# An antibody Fv against a secreted Verticillium protein

The site on this secreted Verticillium protein poses a problem of mixed chemistry. Its strands and loops place nonpolar side chains, which favor burial, beside charged and polar ones, which need partners once water is displaced.

Target: MHVPTQLAVSLLAGLATADFYLWSGSCSTSSGLKFPLSVASNSGPCSGTVWKGDWGSNIMNTTDPCNKNAEYWYKRTGSGTYDLFRDLAGTRKVGNCKDGGRVVQTCGLTPIVCSMGRIGHCKTPTCNMKN

Starting Fv: VH: QVQLQQSGPGLVKPSGTLSLTCAVSGASISSGYSWSWVRQSPGRGLEWIGGIYSSGTTEYSPSLKSRVTMSVDQPKNQFSLHLTSVTAADTAVYYCAREFGRNDYWGQGTLVTVSS VL: DIQLTQSPSSLSVSVGDRVTITCRASQALFSQVAWYQQKPGKAPKLLLYAASNLQSGVPSRFSGSGSGTDFTLTISSLQPEDFATYYCQHQLPPDFFGGGTKVEIK

Predicted complex (target, then binder):
């Protein structure tokens, strides 16, 4: 299948791709406290919009990693898949999220260390991966 | 409009269990938010107690972890706090809140007094 | 563990003053710092999140800035309804609140 979203991204933002990733992981402090961390990011798991979300929920909400004044609503469509909306009512669909693969990345956020798994790959014309 | 309505007794005897419930309207508790409890006392300020997701995953403050449990009742759209072995130091106003990178909606607060 | 030190603990000011409140973390943080306003007998009210994002319905005279260890809340021109206690919060577990800053009339 041809990729019309890359053409649209090229027209709007030059060569940037129209996607971002959801990451879920576990973090440890230097004192041994462990906690979960979720990140929506167009620039990797070690920066971006942080939230205390549970990716498996039927409905989720995050700040838009490309526009901090906007939000995405995620409505589950299957195992690990979501439709992406601008509104809770689901009247403005803007993309979808599929399985993010089995990518794992470590973040050292001194003194916090996190092991972050890429759990979602969200495609939308409204958010581009940073080069 | 999301609203959080608290209920539970305001007086607990020492060594007893503090139990509070927060009923959520205007949003589903099954969303990806954390549902948290925060308390406030004159000598200690605001203190995060912990939070729970609808999945049952919990995070508890290290100082309270041994005495605290939280639960979610998805059918009733409610979440609850249980704090055991209470003392006078647990006297505070207790708040429930919804958390998504920030505590955007709060319950009305419940003063719980631990007194013999 | 992360400690939040909020300063000043109180200040006495007049309507129209520019107010700056600081929140210092013992370690560098994500910009996951929120600011709350609390009036007596009421639950805290969210003003700012992620250091600089204004919550919906909050007047534009409130602003936030900072990164790393130093974060500030600024009220550009204090109004009568702004006399309250202000708290910062770091939202990575364990979530921590600053000790509060009471803003009161001079």
């Amino acid at each position: 299948m041809h990729v019309p979203t890359q053409l649209a991204v090229s027209l709007l933002a030059g060569l940037a791709t129209a996607d971002f990733y959801l990451w879920s992981g576990s973090c440890s402090t230097s004192s041994g406290l462990k906690f979960p961390l979720s990140v929506a990011s167009n620039s990797g798991p070690c920066s971006g919009t942080v939230w205390k979300g549970d990716w498996g929920s039927n409905i989720m909400n995050t700040t838009d990693p490309c526009n901090k004044n906007a939000e995405y609503w995620y409505k589950r469509t299957g195992s690990g898949t979501y439709d992406l909306f601008r509104d809770l009512a689901g009247t403005r669909k803007v993309g979808n999220c599929k399985d993010g693969g089995r990518v794992v990345q470590t973040c050292g956020l001194t003194p916090i260390v996190c092991s972050m798994g890429r759990i979602g790959h969200c495609k939308t014309p409204t958010c581009n991966m940073k080069n | 409009q999301v609203q959080l309505q608290q209920s539970g007794p305001g007086l607990v005897k020492p060594s007893g269990t503090l139990s509070l419930t927060c009923a959520v309207s205007g949003a589903s508790i099954s969303s990806g938010y954390s549902w948290s409890w925060v308390r406030q006392s004159p000598g200690r300020g605001l203190e995060w107690i912990g939070g729970i997701y609808s999945s049952g995953t919990t995070e508890y403050s290290p100082s309270l972890k041994s005495r605290v449990t939280m639960s979610v009742d998805q059918p009733k759209n409610q979440f609850s706090l249980h704090l055991t072995s209470v003392t006078a130091a647990d006297t505070a106003v207790y708040y429930c809140a919804r958390e998504f990178g920030r505590n955007d909606y709060w319950g009305q607060g419940t003063l719980v007094t631990v007194s013999s | 563990d992360i400690q939040l030190t909020q300063s000043p603990s109180s200040l006495s000011v007049s309507v129209g003053d520019r107010v700056t409140i600081t929140c210092r973390a013992s370690q560098a943080l994500f910009s996951q710092v929120a600011w709350y306003q609390q009036k007596p007998g009421k639950a805290p009210k969210l003003l700012l999140y992620a250091a600089s994002n204004l919550q919906s319905g909050v007047p534009s005279r409130f602003s936030g800035s900072g990164s790393g260890t130093d974060f500030t809340l600024t009220i550009s021109s204090l109004q009568p309804e702004d006399f309250a206690t202000y708290y910062c919060q770091h939202q990575l577990p364990p979530d921590f609140f600053g000790g509060g800053t009471k803003v009161e009339i001079k």

Every structure and binding effect here was computed rather than measured, so even plausible results remain predictions. H: and L: mark the antibody's heavy and light chains, each numbered sequentially, and unprefixed residues belong to the target. Each candidate was built on and compared with the reference, the best design up to that point.

## CDR-H3 and the light-chain loops

H:Phe100→Asn changed CDR-H3 in the starting Fv, which had no reliable pose from which to read contacts. The candidate ranked higher and became the reference. The asparagine lightly touched Trp51 and Asn61, suggesting that a compact polar group fitted here more easily than a ring.

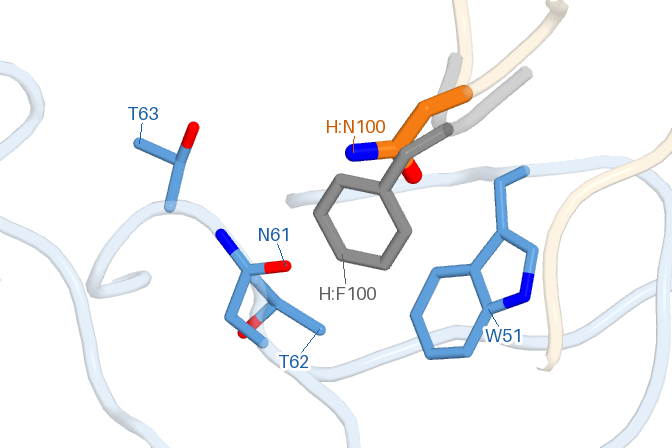
H:Phe100→Asn near Trp51 and Asn61, with the old side chain in gray, the new one in orange and target residues in blue. The close-ups each come from a single predicted structure, whose polar contacts are dashed; the discussion ignores those that don't recur across predictions.

H:Gly101→Leu + L:Gln32→Tyr replaced a CDR-H3 glycine that grazed Val50 and Trp51 and a CDR-L1 glutamine resting on Val50. The modelled interaction got weaker. The leucine packed against Val50, Trp51 and Lys52, but the tyrosine found no lasting partner, and hydrogen bonds to Asp54 and Thr63 disappeared elsewhere. The added bulk may have shifted the Fv.

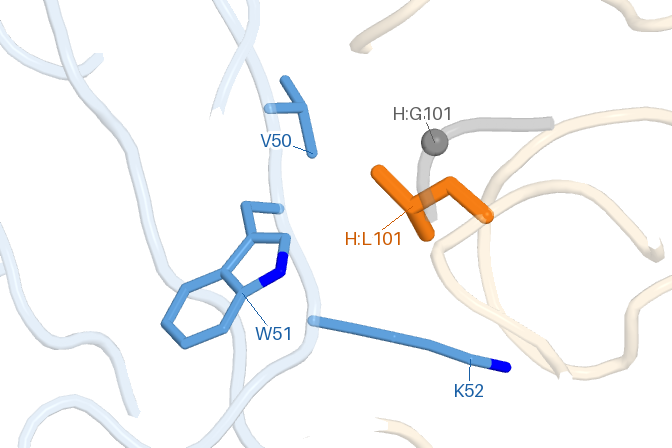
H:Gly101→Leu beside Val50, Trp51 and Lys52.

L:Asn53→Gln + L:Pro93→Asn altered a CDR-L2 contact with Lys68 and a CDR-L3 contact with Phe35 and Lys52. This pair ranked lower. The glutamine still lay against Lys68, while L:Asn93 only brushed Ile112. Losing the proline's packing might have mattered, though the mutations were not separated.

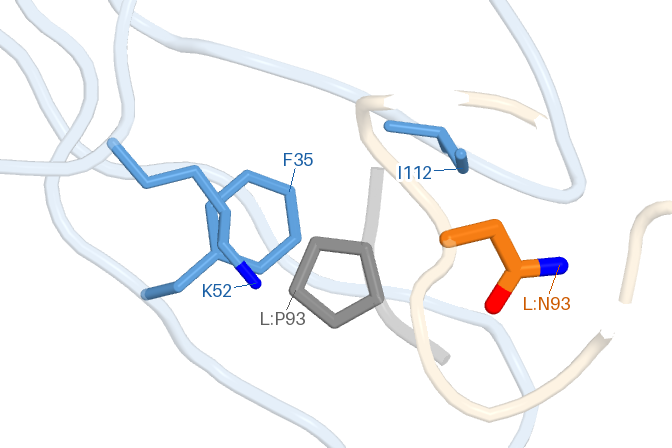
L:Pro93→Asn with Phe35, Lys52 and Ile112.

L:Leu29→Ile exchanged isomers at a CDR-L1 position in faint contact with Leu109. By the model, the candidate was less likely to bind. It had no dependable pose, which so slight a contact does not explain.

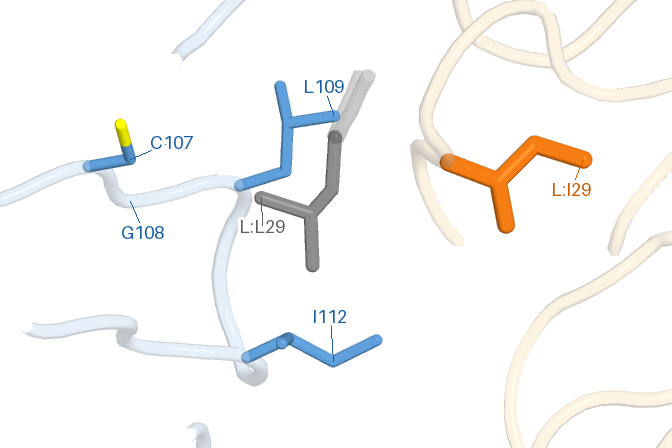
L:Leu29→Ile near Leu109 and Ile112.

## Around Phe35 and Lys52

H:Tyr53→Val + H:Arg102→Gly removed a CDR-H2 ring lying against Phe35, Pro36 and Lys52, along with a CDR-H3 arginine that had no consistent partner. The candidate ranked far worse and could not be placed with confidence. Lost ring packing or a looser CDR-H3 could each have been responsible.

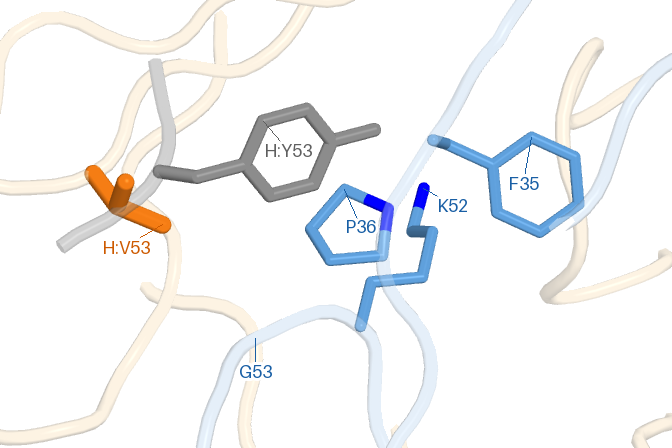
H:Tyr53→Val laid onto the earlier design's pose, near Phe35, Pro36 and Lys52.

L:Pro93→Gly took away the CDR-L3 ring that contacted Phe35 and Lys52. The modelled interaction got stronger, and this became the reference. The glycine hardly met Phe35, but the pose shifted: L:Phe30 settled against Val39 and Ser47, and L:Asp1 hydrogen-bonded to Ser31. These gains came at the expense of the L:Tyr49 hydrogen bond to Thr63 and the L:Asp95 salt bridge with Lys52. Glycine's small size and backbone freedom probably allowed the new fit.

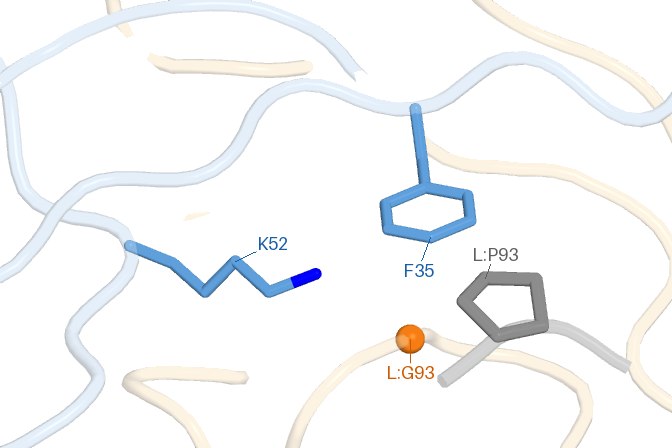
L:Pro93→Gly beside Phe35 and Lys52.

## CDR-H2 and CDR-H3

H:Ser54→Ile enlarged a CDR-H2 residue at the fringe of Asp54. It was expected to reduce affinity. The isoleucine made no persistent contact, plausibly because a hydrocarbon had little to offer near a carboxylate.

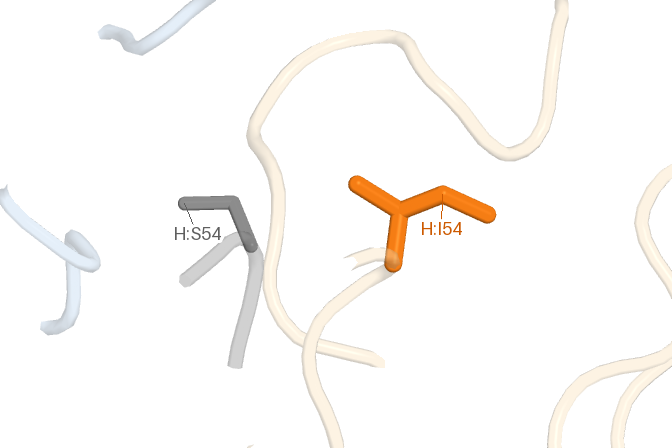
H:Ser54→Ile with the old binder laid onto the new pose and no target residue close enough to draw.

H:Glu59→Asp + H:Asn100→Tyr shortened a CDR-H2 side chain touching Lys34 and replaced the asparagine, which by now hydrogen-bonded to the backbone of Lys52 and Asn61. The model made this candidate much less likely to bind and gave no trustworthy pose. As with the original phenylalanine, a ring at H:100 may have been too bulky, although the aspartate could have contributed.

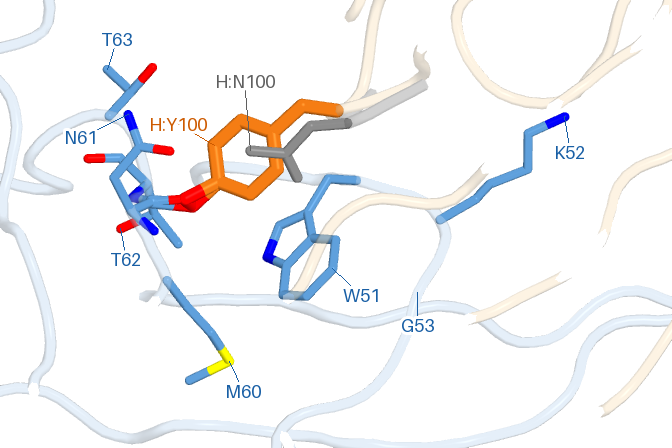
H:Asn100→Tyr among Trp51, Lys52, Asn61 and Thr63.

H:Arg102→Met removed the charge from a residue that, in this reference, formed a salt bridge with Glu71. The modelled interaction became much weaker. Methionine held no contact, and L:Asn53 lost its hydrogen bond to the Lys68 backbone, although L:Phe30 reached Cys107. A long side chain apparently could not substitute for the positive charge.

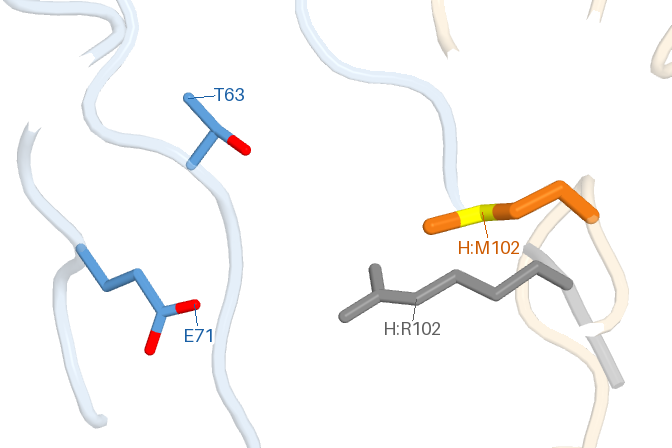
H:Arg102→Met near Thr63 and Glu71.

## CDR-L2, CDR-L3 and CDR-H1

L:Ser52→Asp + L:Pro94→Leu changed a CDR-L2 serine with no regular partner and a CDR-L3 proline set against Phe35. The pair ranked far higher and was carried forward as the reference. The aspartate formed a salt bridge with Lys68, and the leucine kept the Phe35 contact. Elsewhere H:Ser31 engaged Trp73 and Leu88, H:Thr57 hydrogen-bonded to Asp54, and L:Asn53 lost its bond to the Lys68 backbone. Charge pairing and more adaptable nonpolar packing were both plausible causes, but neither was isolated.

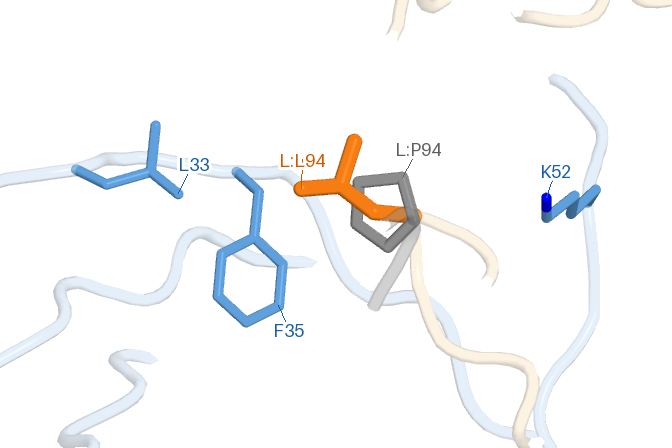
L:Pro94→Leu with Leu33, Phe35 and Lys52.

H:Tyr33→Phe + H:Ser34→Pro acted on CDR-H1, where the tyrosine lay against Asn61 and hydrogen-bonded to Glu71, and the serine touched Lys52. The candidate ranked far lower. The replacements still met Asn61 and Lys52, but the Glu71 bond was gone, as were the H:Ser31 and H:Thr57 contacts. New hydrogen bonds from H:Gly32 and H:Arg102 did not compensate. The missing hydroxyl, a proline-distorted loop or both may have been to blame.

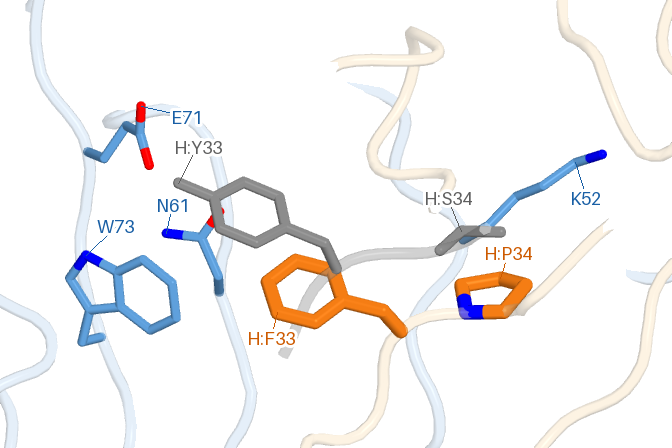
H:Tyr33→Phe + H:Ser34→Pro with Lys52, Asn61, Glu71 and Trp73.

H:Ser30→Gly + L:Gly93→Ile replaced a CDR-H1 serine skimming Ile59 and the CDR-L3 glycine in light contact with Pro36, Leu37 and Lys52. A large reduction in affinity was expected. The isoleucine packed against Phe35, but H:Gly30 had no stable contact, and the heavy chain lost hydrogen bonds to Trp73 and Glu71. Bulk at L:93 may have disturbed the pose, though a more flexible CDR-H1 was another possibility.

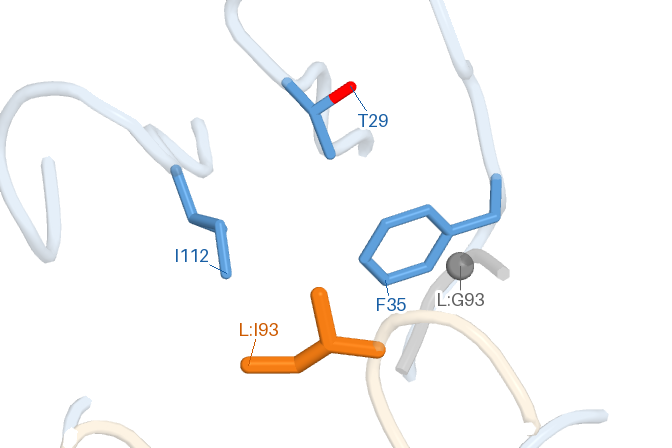
L:Gly93→Ile with the old binder laid onto the new pose, near Thr29, Phe35 and Ile112.

H:Tyr33→Leu removed both the ring on Asn61 and the hydroxyl bonded to Glu71. This single mutation ranked far worse. Leucine only grazed Asn61 and Trp73, H:Ser31 lost Trp73 and Leu88, and L:Ala50 left Lys68. Both replacements tried at H:33 lacked the hydroxyl, suggesting that the Glu71 bond helped anchor the loop.

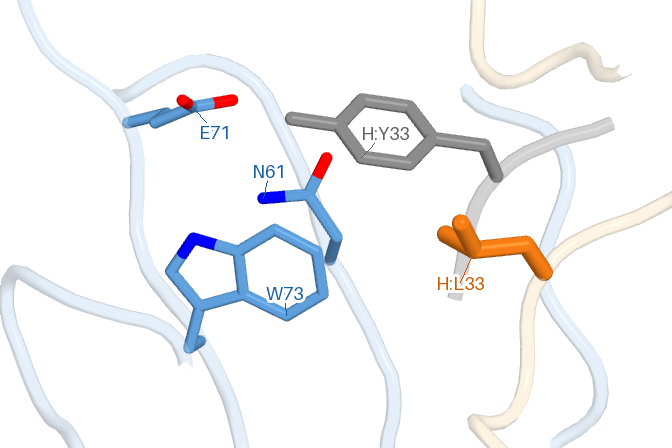
H:Tyr33→Leu near Asn61, Glu71 and Trp73.

## CDR-L1 and CDR-H2

L:Gln27→Phe put a ring where a CDR-L1 glutamine rested on Pro111 and Ile112. The mutation was expected to enhance affinity and joined the reference. Phenylalanine met the same residues, probably matching their nonpolar surface better than an amide did.

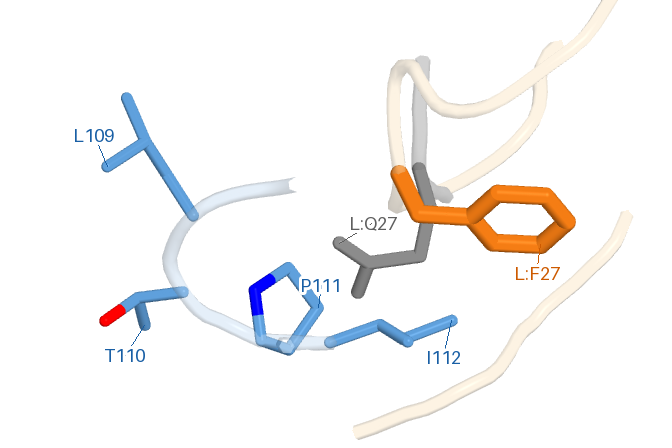
L:Gln27→Phe beside Pro111 and Ile112.

H:Glu59→Arg reversed the charge of a CDR-H2 residue lying against Pro36. The ranking was essentially unchanged, so the glutamate stayed. Arginine kept Pro36, reached Lys52 and hydrogen-bonded to the backbone of Lys52 and Gly53. Repulsion from the lysine may have offset those additions.

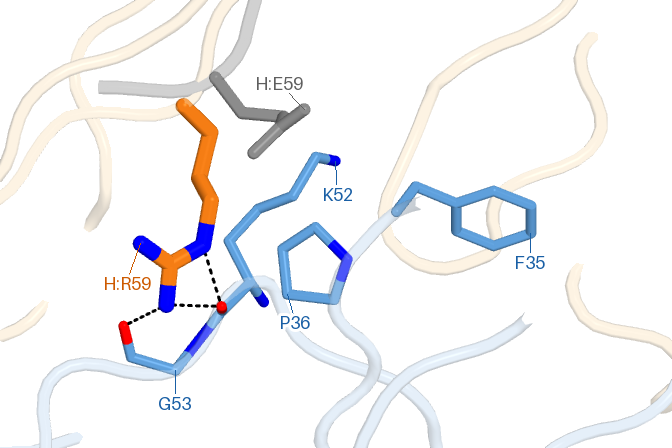
H:Glu59→Arg with Pro36, Lys52 and Gly53.

H:Tyr53→His shrank the CDR-H2 ring that now covered Lys52, Gly53 and Asp54. By the model, the candidate was about equally likely to bind, and the tyrosine was retained. Histidine kept only Lys52, suggesting that a smaller flat ring sufficed.

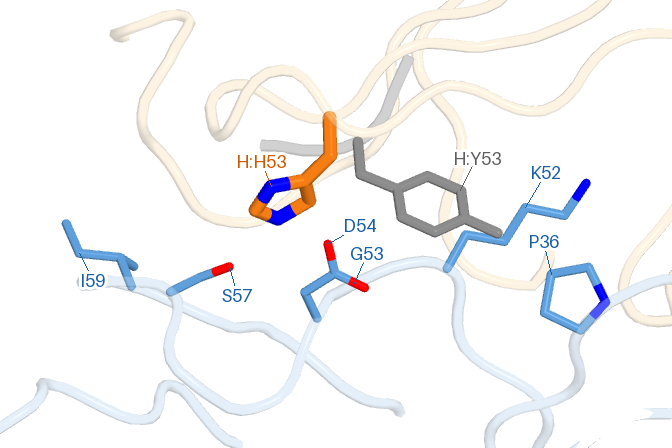
H:Tyr53→His near Lys52, Gly53 and Asp54.

## The whole interface

The best design carried H:Phe100→Asn + L:Gln27→Phe + L:Ser52→Asp + L:Pro93→Gly + L:Pro94→Leu. It ranked far higher than the starting Fv and had a confidently predicted interface.

Final Fv: VH: QVQLQQSGPGLVKPSGTLSLTCAVSGASISSGYSWSWVRQSPGRGLEWIGGIYSSGTTEYSPSLKSRVTMSVDQPKNQFSLHLTSVTAADTAVYYCARENGRNDYWGQGTLVTVSS VL: DIQLTQSPSSLSVSVGDRVTITCRASFALFSQVAWYQQKPGKAPKLLLYAADNLQSGVPSRFSGSGSGTDFTLTISSLQPEDFATYYCQHQLGLDFFGGGTKVEIK

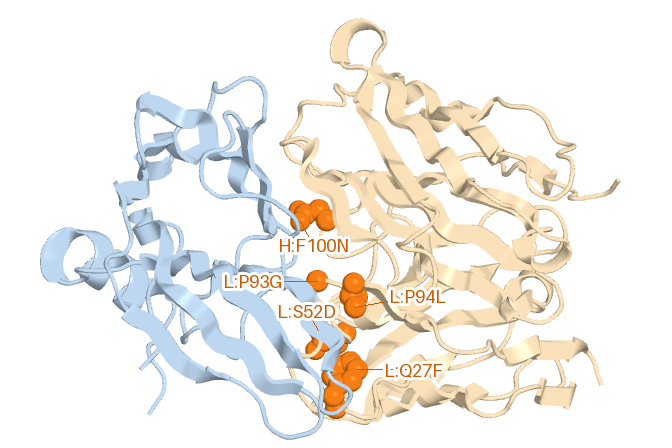
The final complex, with the target in pale blue, the binder in pale orange and side chains that differ from the start as orange spheres.

The predictions favored nonpolar light-chain contacts: L:Phe27 on Pro111 and Ile112, L:Phe30 across Leu37, Val39 and Val50, and L:Leu92 and L:Leu94 on Phe35. Between those leucines, they preferred glycine at L:93.

On the polar surface, they favored tyrosine at H:33 for Glu71 and a small amide at H:100 for Asn61. In the final model, H:Glu99 and L:Asp95 paired with Lys52, H:Ser55 and H:Thr57 bonded to Asp54, and L:Tyr49 and L:Asn53 bonded to Asn69. The rankings also supported keeping H:Arg102 and, jointly with L:Leu94, L:Asp52, although neither charged residue's earlier salt bridge appeared among the final contacts. H:53 tolerated histidine, and H:59 tolerated arginine.

The predictions argued against leucine at H:33, methionine at H:102 and isoleucine at H:54 or L:29. Less certainly, because those mutations came in pairs, they discouraged bulk at H:100, H:101, L:32 and L:93. Overall, they favored covering the nonpolar patches while preserving the polar partners that appeared to hold the pose.